# Substitutions in an antibody against a Nitrosomonas response regulator

The starting design is an antibody Fv modelled against a Nitrosomonas DNA-binding response regulator from a two-component system with CusS, possibly just one domain of it.

Target: MNILIIEDNQDIASSIYDYLKTFGYTIDAARDGTTGLRLAVTNNYDAIILDLSLPDMDGVDLCRTLRQEAQKVMPVLMLTVRNSLENKLEGFNAGADDYLTKPFALQELAARVKALTKPL

Starting design: VH: EVQLVQSGGGLVKPGGSLRLSCAASGITFSDSDMSWVRQAPGKGLEWVSVIFSDGTTYYADSVKGRFTISRDNSKNTLYLQMNSLRAEDTAVYYCARNLPGLGDSLPLEYWGQGTLVTVSS VL: DIQMTQSPSSLSASVGDRVTITCRASQSIYIFLNWYQQKPGKAPKLLIYARDKLNSGVPSRFSGSGSETEFTLTISSLHPDDFATYYCQQDLNPDSVTFGQGTKVEIK

A model of the two together, with the target as the first chain:
């Protein structure tokens, strides 16, 4: 199962990478929105873990591009410090499937990824 | 200020070889992604090759197997080794530093002045 | 390879004119479209990257737009310094980067 992490904070990205790797996921990582979008539109991922605070674009806009321009349907789990109702609605309107606020437990992140990628 | 100083061009016969050099200053070269682009006289731009800071390389189909991009981080220098040269390789060759980013970046922010390579009998 | 077709091949314009240049991709390239300016005898200069992001030091009269396969470079009011050849470039994949054939902007 192939997971893409789009996160500019290397400590956070490494923590997620190391934790999810122990469950047998294949993981790609991108440290900015442009690289993340390129990987997401040129490859097939079973889920995307998307930080909304990226150095070169808003992660909400990245997700909107994936859904509207690239017609990608894989699950997107958004990571952010943004926790207002307005921000959550904006993320879901852009096509996010789940939302996890920072700080988070790696166990919760893994459980949400597993739930999003569960076979039917 | 960023400077890319090119050298190594000239006249060569078909089947010959040349090595182009591009010496960089004003950048953190070891963190930079670098590219070569060429322009035949009176023609448009043609992408040739890229080398990323992690050493990964890609080539245009027209040069694959004949050209080798490389870098020497201790000398802040980019190279293009061109073998089995053909008349259609005649062009001004530009080195370029890719736009900085946290991942692989492909837009070409800074350019050298160009070096003419002429492949002719 | 993704083919990039520019139109027009050349145009004549006067200082102060609004100029638009179109670049069409053979398949969707999303935001992965860059614009370059080149003057005779000089290296190209990056104007726009990621479809609509203005490179540092580039005047705000330059803008990029587009979606899917059709992209436009606009110069809102042409300056004498803007007479040049303009190239689009797609960079969706690192193993297959292609330029358009160029559009020459000449003084009328």
């Amino acid at each position: 199962m192939n997971i893409l992490i789009i996160e500019d904070n290397q400590d956070i990205a490494s923590s997620i990478y190391d934790y999810l790797k122990t469950f047998g996921y294949t993981i790609d990582a991108a440290r900015d929105g442009t690289t993340g979008l390129r990987l997401a539109v040129t490859n097939n991922y079973d889920a995307i873990i998307l930080d909304l605070s990226l150095p070169d674009m808003d992660g909400v806009d990245l997700c909107r591009t994936l859904r509207q321009e690239a017609q990608k349907v894989m699950p997107v789990l958004m990571l952010t410090v943004r926790n207002s109702l307005e921000n959550k609605l904006e993320g879901f309107n852009a096509g996010a499937d789940d939302y996890l606020t920072k700080p988070f437990a790696l166990q919760e992140l893994a459980a949400r990824v597993k739930a999003l990628t569960k076979p039917l | 200020e960023v400077q890319l100083v090119q050298s190594g061009g000239g006249l060569v016969k078909p089947g010959g070889s040349l090595r182009l050099s591009c010496a960089a200053s004003g950048i953190t070269f070891s963190d930079s992604d670098m590219s070569w682009v060429r322009q035949a006289p009176g023609k448009g731009l043609e992408w040739v090759s890229v080398i990323f800071s992690d050493g990964t390389t890609y080539y245009a189909d027209s040069v694959k197997g004949r050209f080798t991009i490389s870098r020497d981080n201790s000398k802040n220098t980019l190279y293009l080794q061109m073998n089995s040269l053909r008349a259609e390789d005649t062009a001004v060759y530009y080195c370029a530093r890719n736009l900085p980013g946290l991942g692989d970046s492909l837009p070409l922010e800074y350019w050298g002045q160009g070096t003419l390579v002429t492949v002719s009998s | 390879d993704i083919q990039m077709t520019q139109s027009p091949s050349s145009l004549s314009a006067s200082v102060g004119d609004r100029v638009t240049i179109t670049c069409r991709a053979s398949q969707s390239i999303y935001i992965f479209l860059n614009w370059y300016q080149q003057k005779p005898g000089k290296a190209p200069k990056l104007l726009i990257y990621a479809r609509d992001k203005l490179n540092s030091g580039v005047p705000s009269r330059f803008s990029g737009s587009g979606s899917e396969t059709e992209f436009t470079l606009t110069i809102s009011s042409l300056h004498p310094d803007d007479f040049a050849t303009y190239y689009c470039q797609q960079d969706l994949n690192p193993d297959s980067v292609t330029f358009g054939q160029g559009t020459k902007v000449e003084i009328k």

Numbering is sequential along each chain. Light-chain Y30, I31, F32 and L92 cover a helical surface that includes target L37, R38, V41 and T42. Light-chain R51 and K53 reach target E69 and D56, while heavy-chain CDR-H3 meets target D8, R31, D32, T35 and R38.

All structures and outcomes here are computed, and none has been checked by experiment.

## Trial 1: heavy-chain P107I

P107, in CDR-H3, makes no steady target contact. What happens with isoleucine there?

Prediction: Binding is essentially unchanged. I107 also makes no steady contact. Heavy-chain G103 and S105 gain hydrogen bonds to target T35 and R38, and light-chain E68 meets target E69, but heavy-chain L102 loses target R31 and D32. These changes may cancel, and the starting design remains the running best.

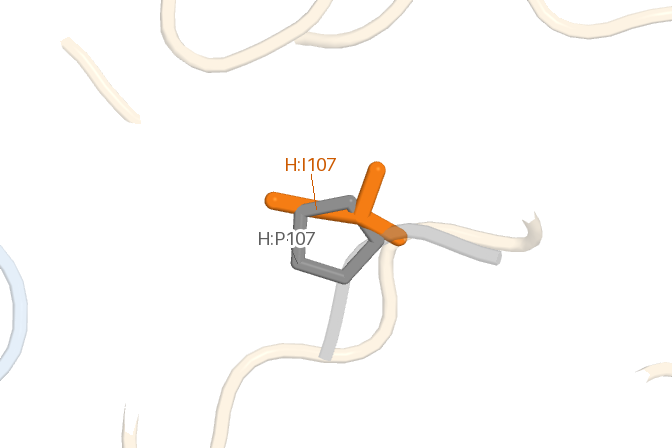
Heavy-chain P107I, with the old side chain gray and the new one orange; target residues, blue in close-ups, are too distant to draw. Throughout, dashed lines are the polar contacts of just the one model drawn; only those that persist from model to model count as bonds in the text.

## Trial 2: heavy-chain D104E

The backbone of D104, in CDR-H3, hydrogen-bonds to target T35 and R38. Does a longer acidic side chain matter?

Prediction: Binding stays about level, and the substitution is not kept. E104 only grazes those residues, and light-chain D91 loses its backbone hydrogen bond to target R38. These bonds appear to count for little.

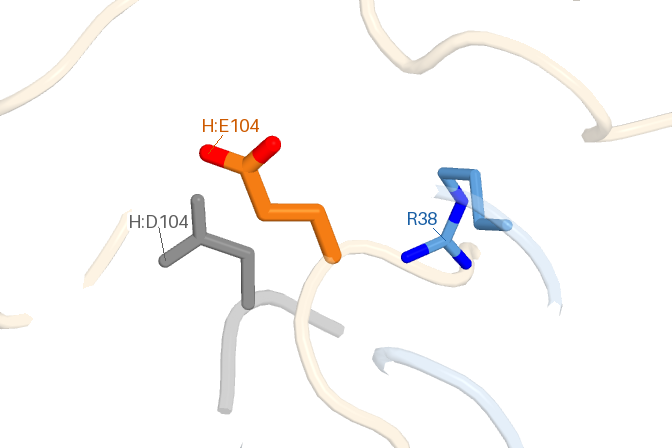
Heavy-chain D104E beside target R38.

## Trial 3: light-chain Y30F

Y30, in CDR-L1, rests against target V41, E69 and A70. What does removing its hydroxyl do?

Prediction: The substitution greatly weakens binding and is dropped. The antibody can no longer be placed reliably. The hydroxyl may suit this partly polar patch, although tyrosine shows no specific hydrogen bond that would explain the loss.

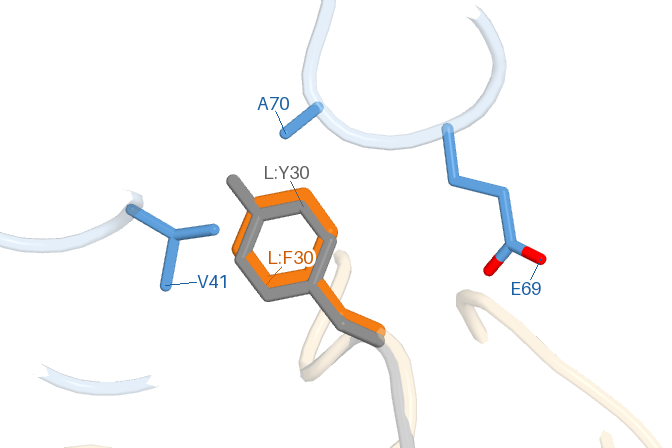
Light-chain Y30F with target V41, E69 and A70.

## Trial 4: light-chain F32I

F32, also in CDR-L1, lies against target T34, L37 and R38. How does a branched hydrophobic side chain compare?

Prediction: Binding is severely impaired, so F32 stays. The modelled arrangement becomes uncertain. Isoleucine probably cannot reproduce the ring's broad, flat contact with the helix.

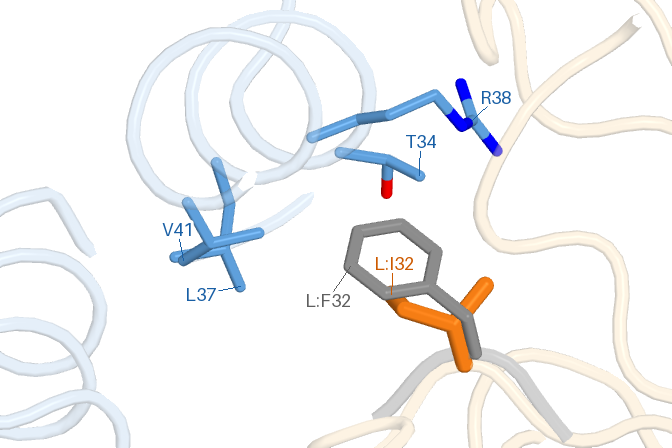
Light-chain F32I, overlaid on the earlier pose, with target T34, L37, R38 and V41.

## Trial 5: light-chain L92S

L92, in CDR-L3, touches target T42 and hydrogen-bonds to target R38 through its backbone. What follows from a small, polar replacement?

Prediction: Serine weakens binding sharply and is discarded. No dependable pose emerges. Since serine has the same backbone groups, the loss likely stems from leucine's side-chain fit.

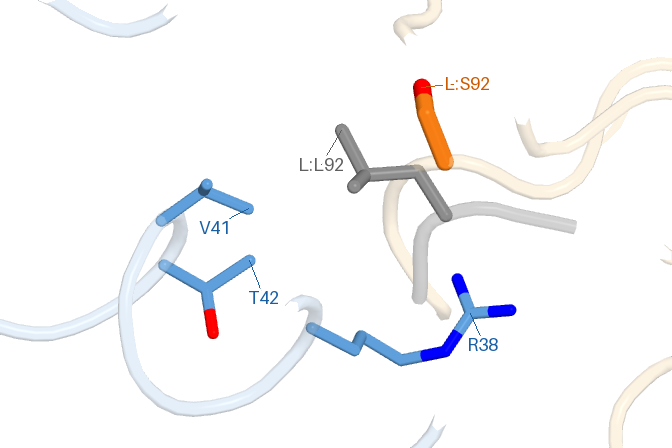
Light-chain L92S with target R38, V41 and T42.

## Trial 6: light-chain F32W

What if the ring against target T34, L37 and R38 becomes a larger one?

Prediction: Tryptophan impairs binding, though less than isoleucine, and is not adopted. Its contacts are uncertain. An aromatic face may preserve part of the fit, while the extra bulk may crowd the helix.

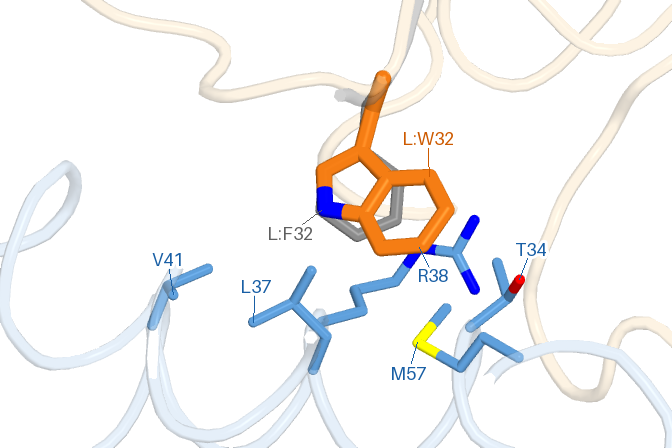
Light-chain F32W, overlaid on the earlier pose, with target T34, L37, R38, V41 and M57.

## Trial 7: light-chain Y30K

Y30 touches acidic E69 as well as V41 and A70 on the target. How does a positive charge fare here?

Prediction: Binding is much weaker, and the running best stands. The complex has no well-defined arrangement. Any attraction to target E69 apparently cannot replace tyrosine's coverage of the patch.

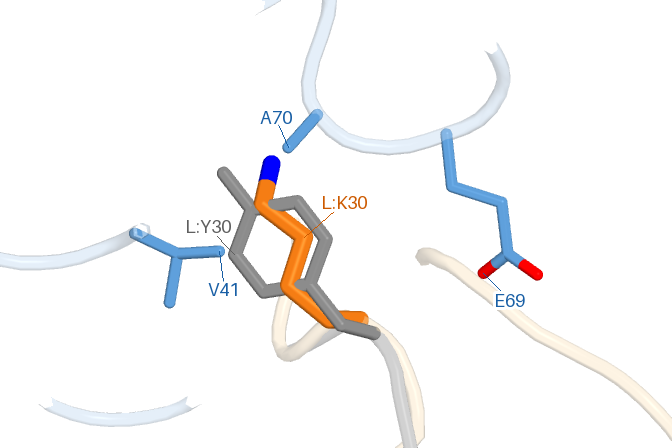
Light-chain Y30K, overlaid on the earlier pose, with target V41, E69 and A70.

## Trial 8: light-chain L92A

L92 meets target R38 and T42. What about a side chain that is small but still nonpolar?

Prediction: Alanine also impairs binding greatly and is set aside. The pose is again unreliable, suggesting that serine's problem is lost bulk rather than polarity alone.

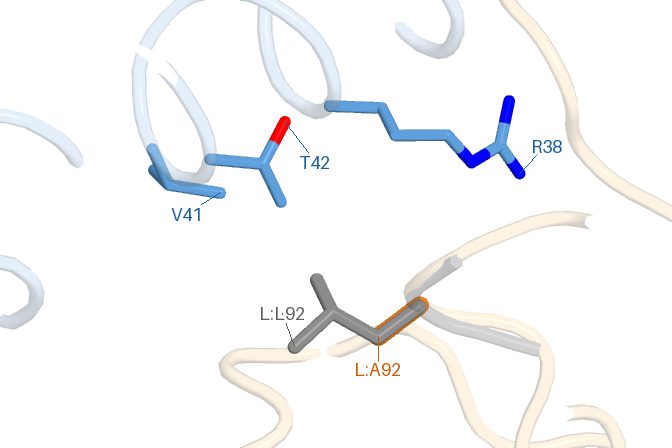
Light-chain L92A, overlaid on the earlier pose, with target R38, V41 and T42.

## Trial 9: light-chain Y30H

Histidine offers both a ring and polar atoms. What happens when it replaces tyrosine against target V41, E69 and A70?

Prediction: A large loss of binding follows, and Y30 stays. The antibody's position is unresolved. The smaller ring may lack the reach to span this patch.

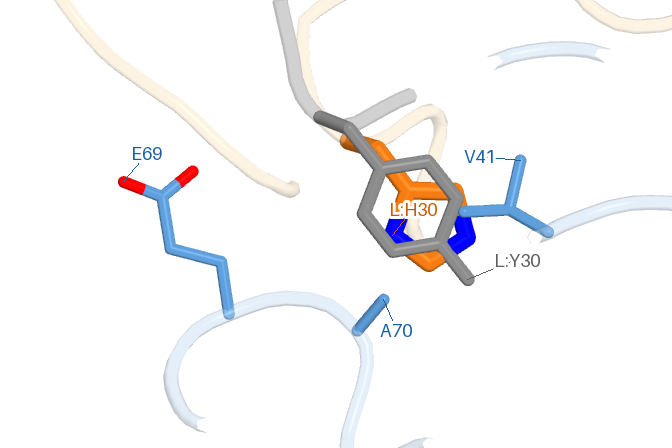
Light-chain Y30H with target V41, E69 and A70.

## Trial 10: light-chain D52K

D52, in CDR-L2, has no steady contact with the target. What does reversing its charge do?

Prediction: The substitution improves binding and joins the running best. K52 has no steady contact either, so contacts do not explain the gain. Its neighbours engage target E69 and D56, and a more positive loop may suit that acidic region.

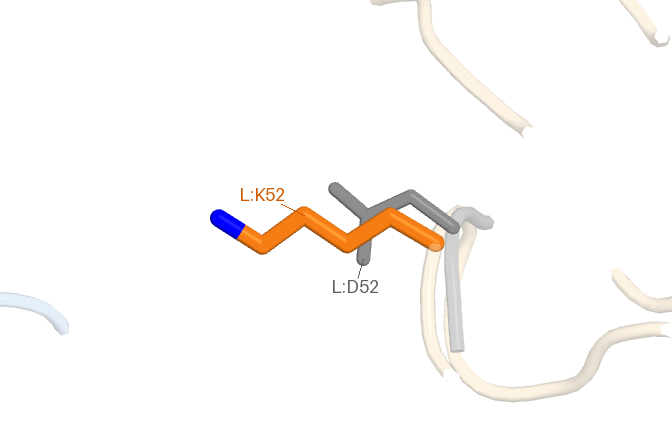
Light-chain D52K, with no target residue near enough to draw.

## Trial 11: light-chain P94L

The running best now carries light-chain D52K. P94, in CDR-L3, just brushes target R38. What changes with leucine?

Prediction: Binding strengthens greatly, and P94L is carried forward alongside D52K. L94 settles against target R38, while heavy-chain D104 loses its backbone hydrogen bond to that residue. Leucine probably covers the nonpolar stem of the arginine, and removing proline may also relax the loop.

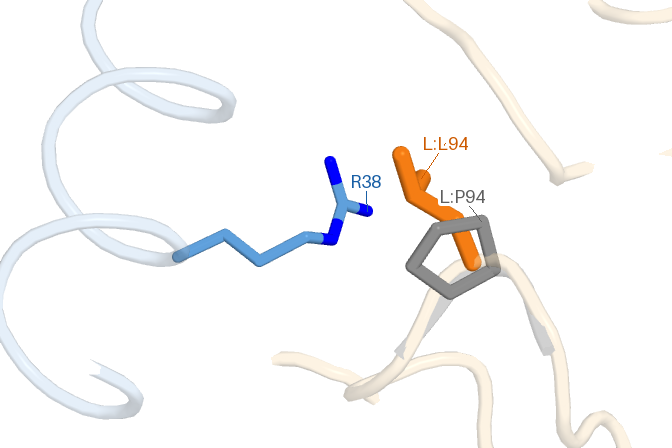
Light-chain P94L beside target R38.

## Trial 12: light-chain F32Q

In the new running best, F32 lies against target L37 and R38. How does a polar amide compare?

Prediction: Glutamine markedly weakens binding and is rejected. No trustworthy placement is found, consistent with a need for a flat, hydrophobic surface here.

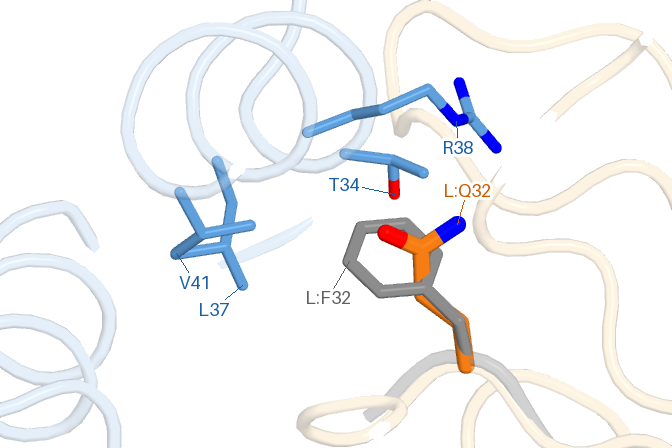
Light-chain F32Q, overlaid on the earlier pose, with target T34, L37, R38 and V41.

## Trial 13: light-chain R51S

R51, in CDR-L2, forms a salt bridge with target E69. What is the effect of a short, neutral side chain?

Prediction: Binding suffers heavily, so R51 is retained. S51 makes no steady contact, and light-chain E68 now presses against target E69. A favorable charge pair seems to give way to repulsion between acids.

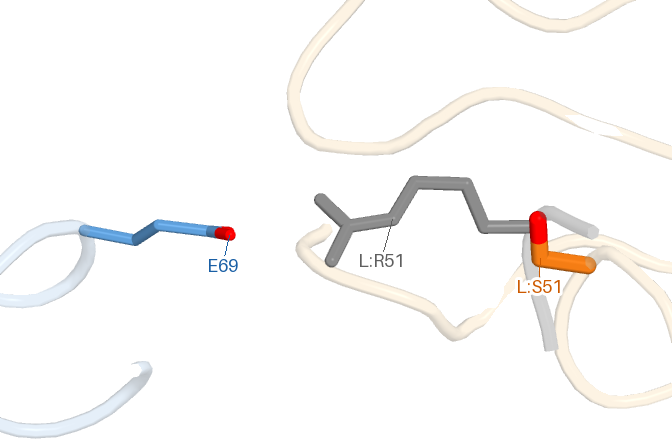
Light-chain R51S beside target E69.

## Trial 14: light-chain Y30H

Y30 still touches target V41, E69 and A70. How does histidine fare with light-chain D52K and P94L present?

Prediction: It again impairs binding severely and is left out. This time the contacts can be read: H30 keeps target V41 and A70 but loses E69, supporting the idea that reach matters.

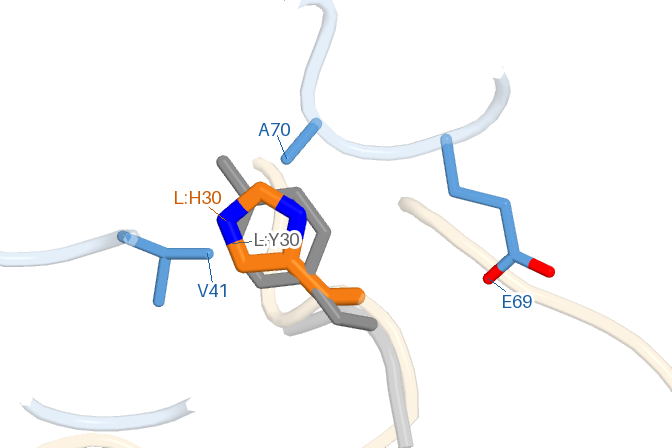
Light-chain Y30H with target V41, E69 and A70.

## Trial 15: light-chain L92Y

L92 retains its contacts with target R38 and T42. What does a large aromatic side chain do there?

Prediction: Tyrosine weakens binding substantially, and leucine stays. The pose is in doubt. With both smaller and larger residues faring badly, the site likely calls for something close to leucine's size and shape.

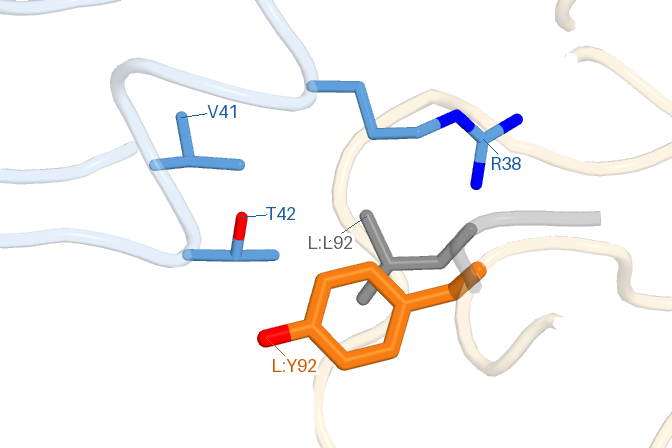
Light-chain L92Y with target R38, V41 and T42.

## Trial 16: heavy-chain L106V

L106, in CDR-H3, makes only glancing contact with target R38. Does shortening it matter?

Prediction: Valine impairs binding and is not kept. It grazes target R38 just as lightly, and heavy-chain D104 gains a backbone hydrogen bond to target T35. The contacts do not account for the loss; leucine may help shape the loop.

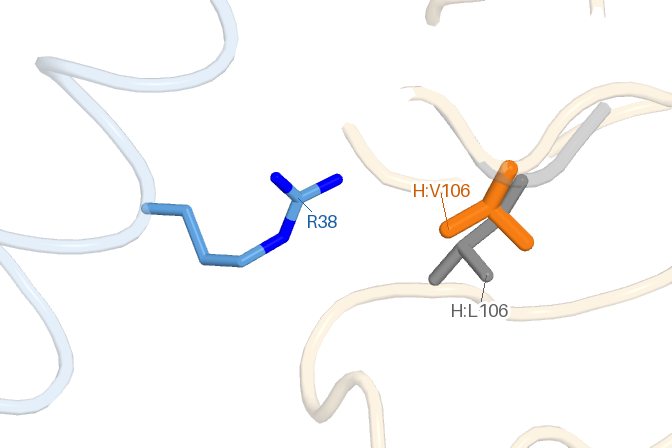
Heavy-chain L106V beside target R38.

## The resulting design

The overall best carries light-chain D52K and P94L. It has a confidently modelled interface and is predicted to bind far more strongly than the start.

Final design: VH: EVQLVQSGGGLVKPGGSLRLSCAASGITFSDSDMSWVRQAPGKGLEWVSVIFSDGTTYYADSVKGRFTISRDNSKNTLYLQMNSLRAEDTAVYYCARNLPGLGDSLPLEYWGQGTLVTVSS VL: DIQMTQSPSSLSASVGDRVTITCRASQSIYIFLNWYQQKPGKAPKLLIYARKKLNSGVPSRFSGSGSETEFTLTISSLHPDDFATYYCQQDLNLDSVTFGQGTKVEIK

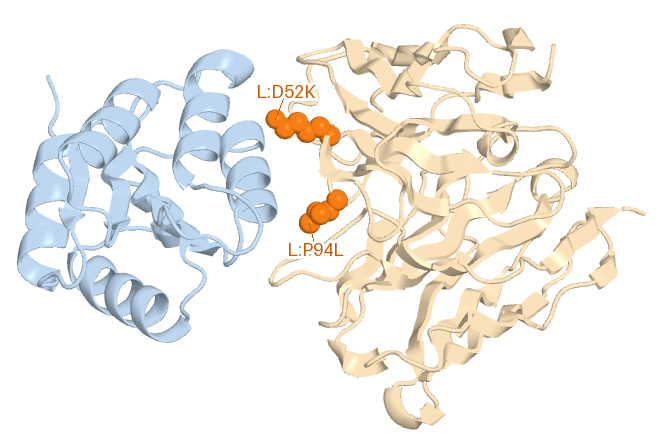
The final complex, with the target pale blue, the antibody pale orange, and the side chains of light-chain D52K and P94L as orange spheres.

## What this target wants

The predictions favor close-fitting light-chain side chains along the target helix: tyrosine at 30 across target V41, E69 and A70, phenylalanine at 32 against L37 and R38, leucine at 92 against T42, and leucine at 94 against R38. They also favor a positive CDR-L2, with arginine at 51 pairing with target E69 and lysine at 52.

Light-chain I31, K53 and D91 and heavy-chain L102 and G103 contribute contacts but remain untested. Heavy-chain 104 and 107 tolerate the substitutions tried, whereas 106 prefers leucine to valine.

The predictions argue against losing the salt bridge to target E69 or reshaping light-chain 30, 32 or 92, where even a change as small as tyrosine to phenylalanine can be costly.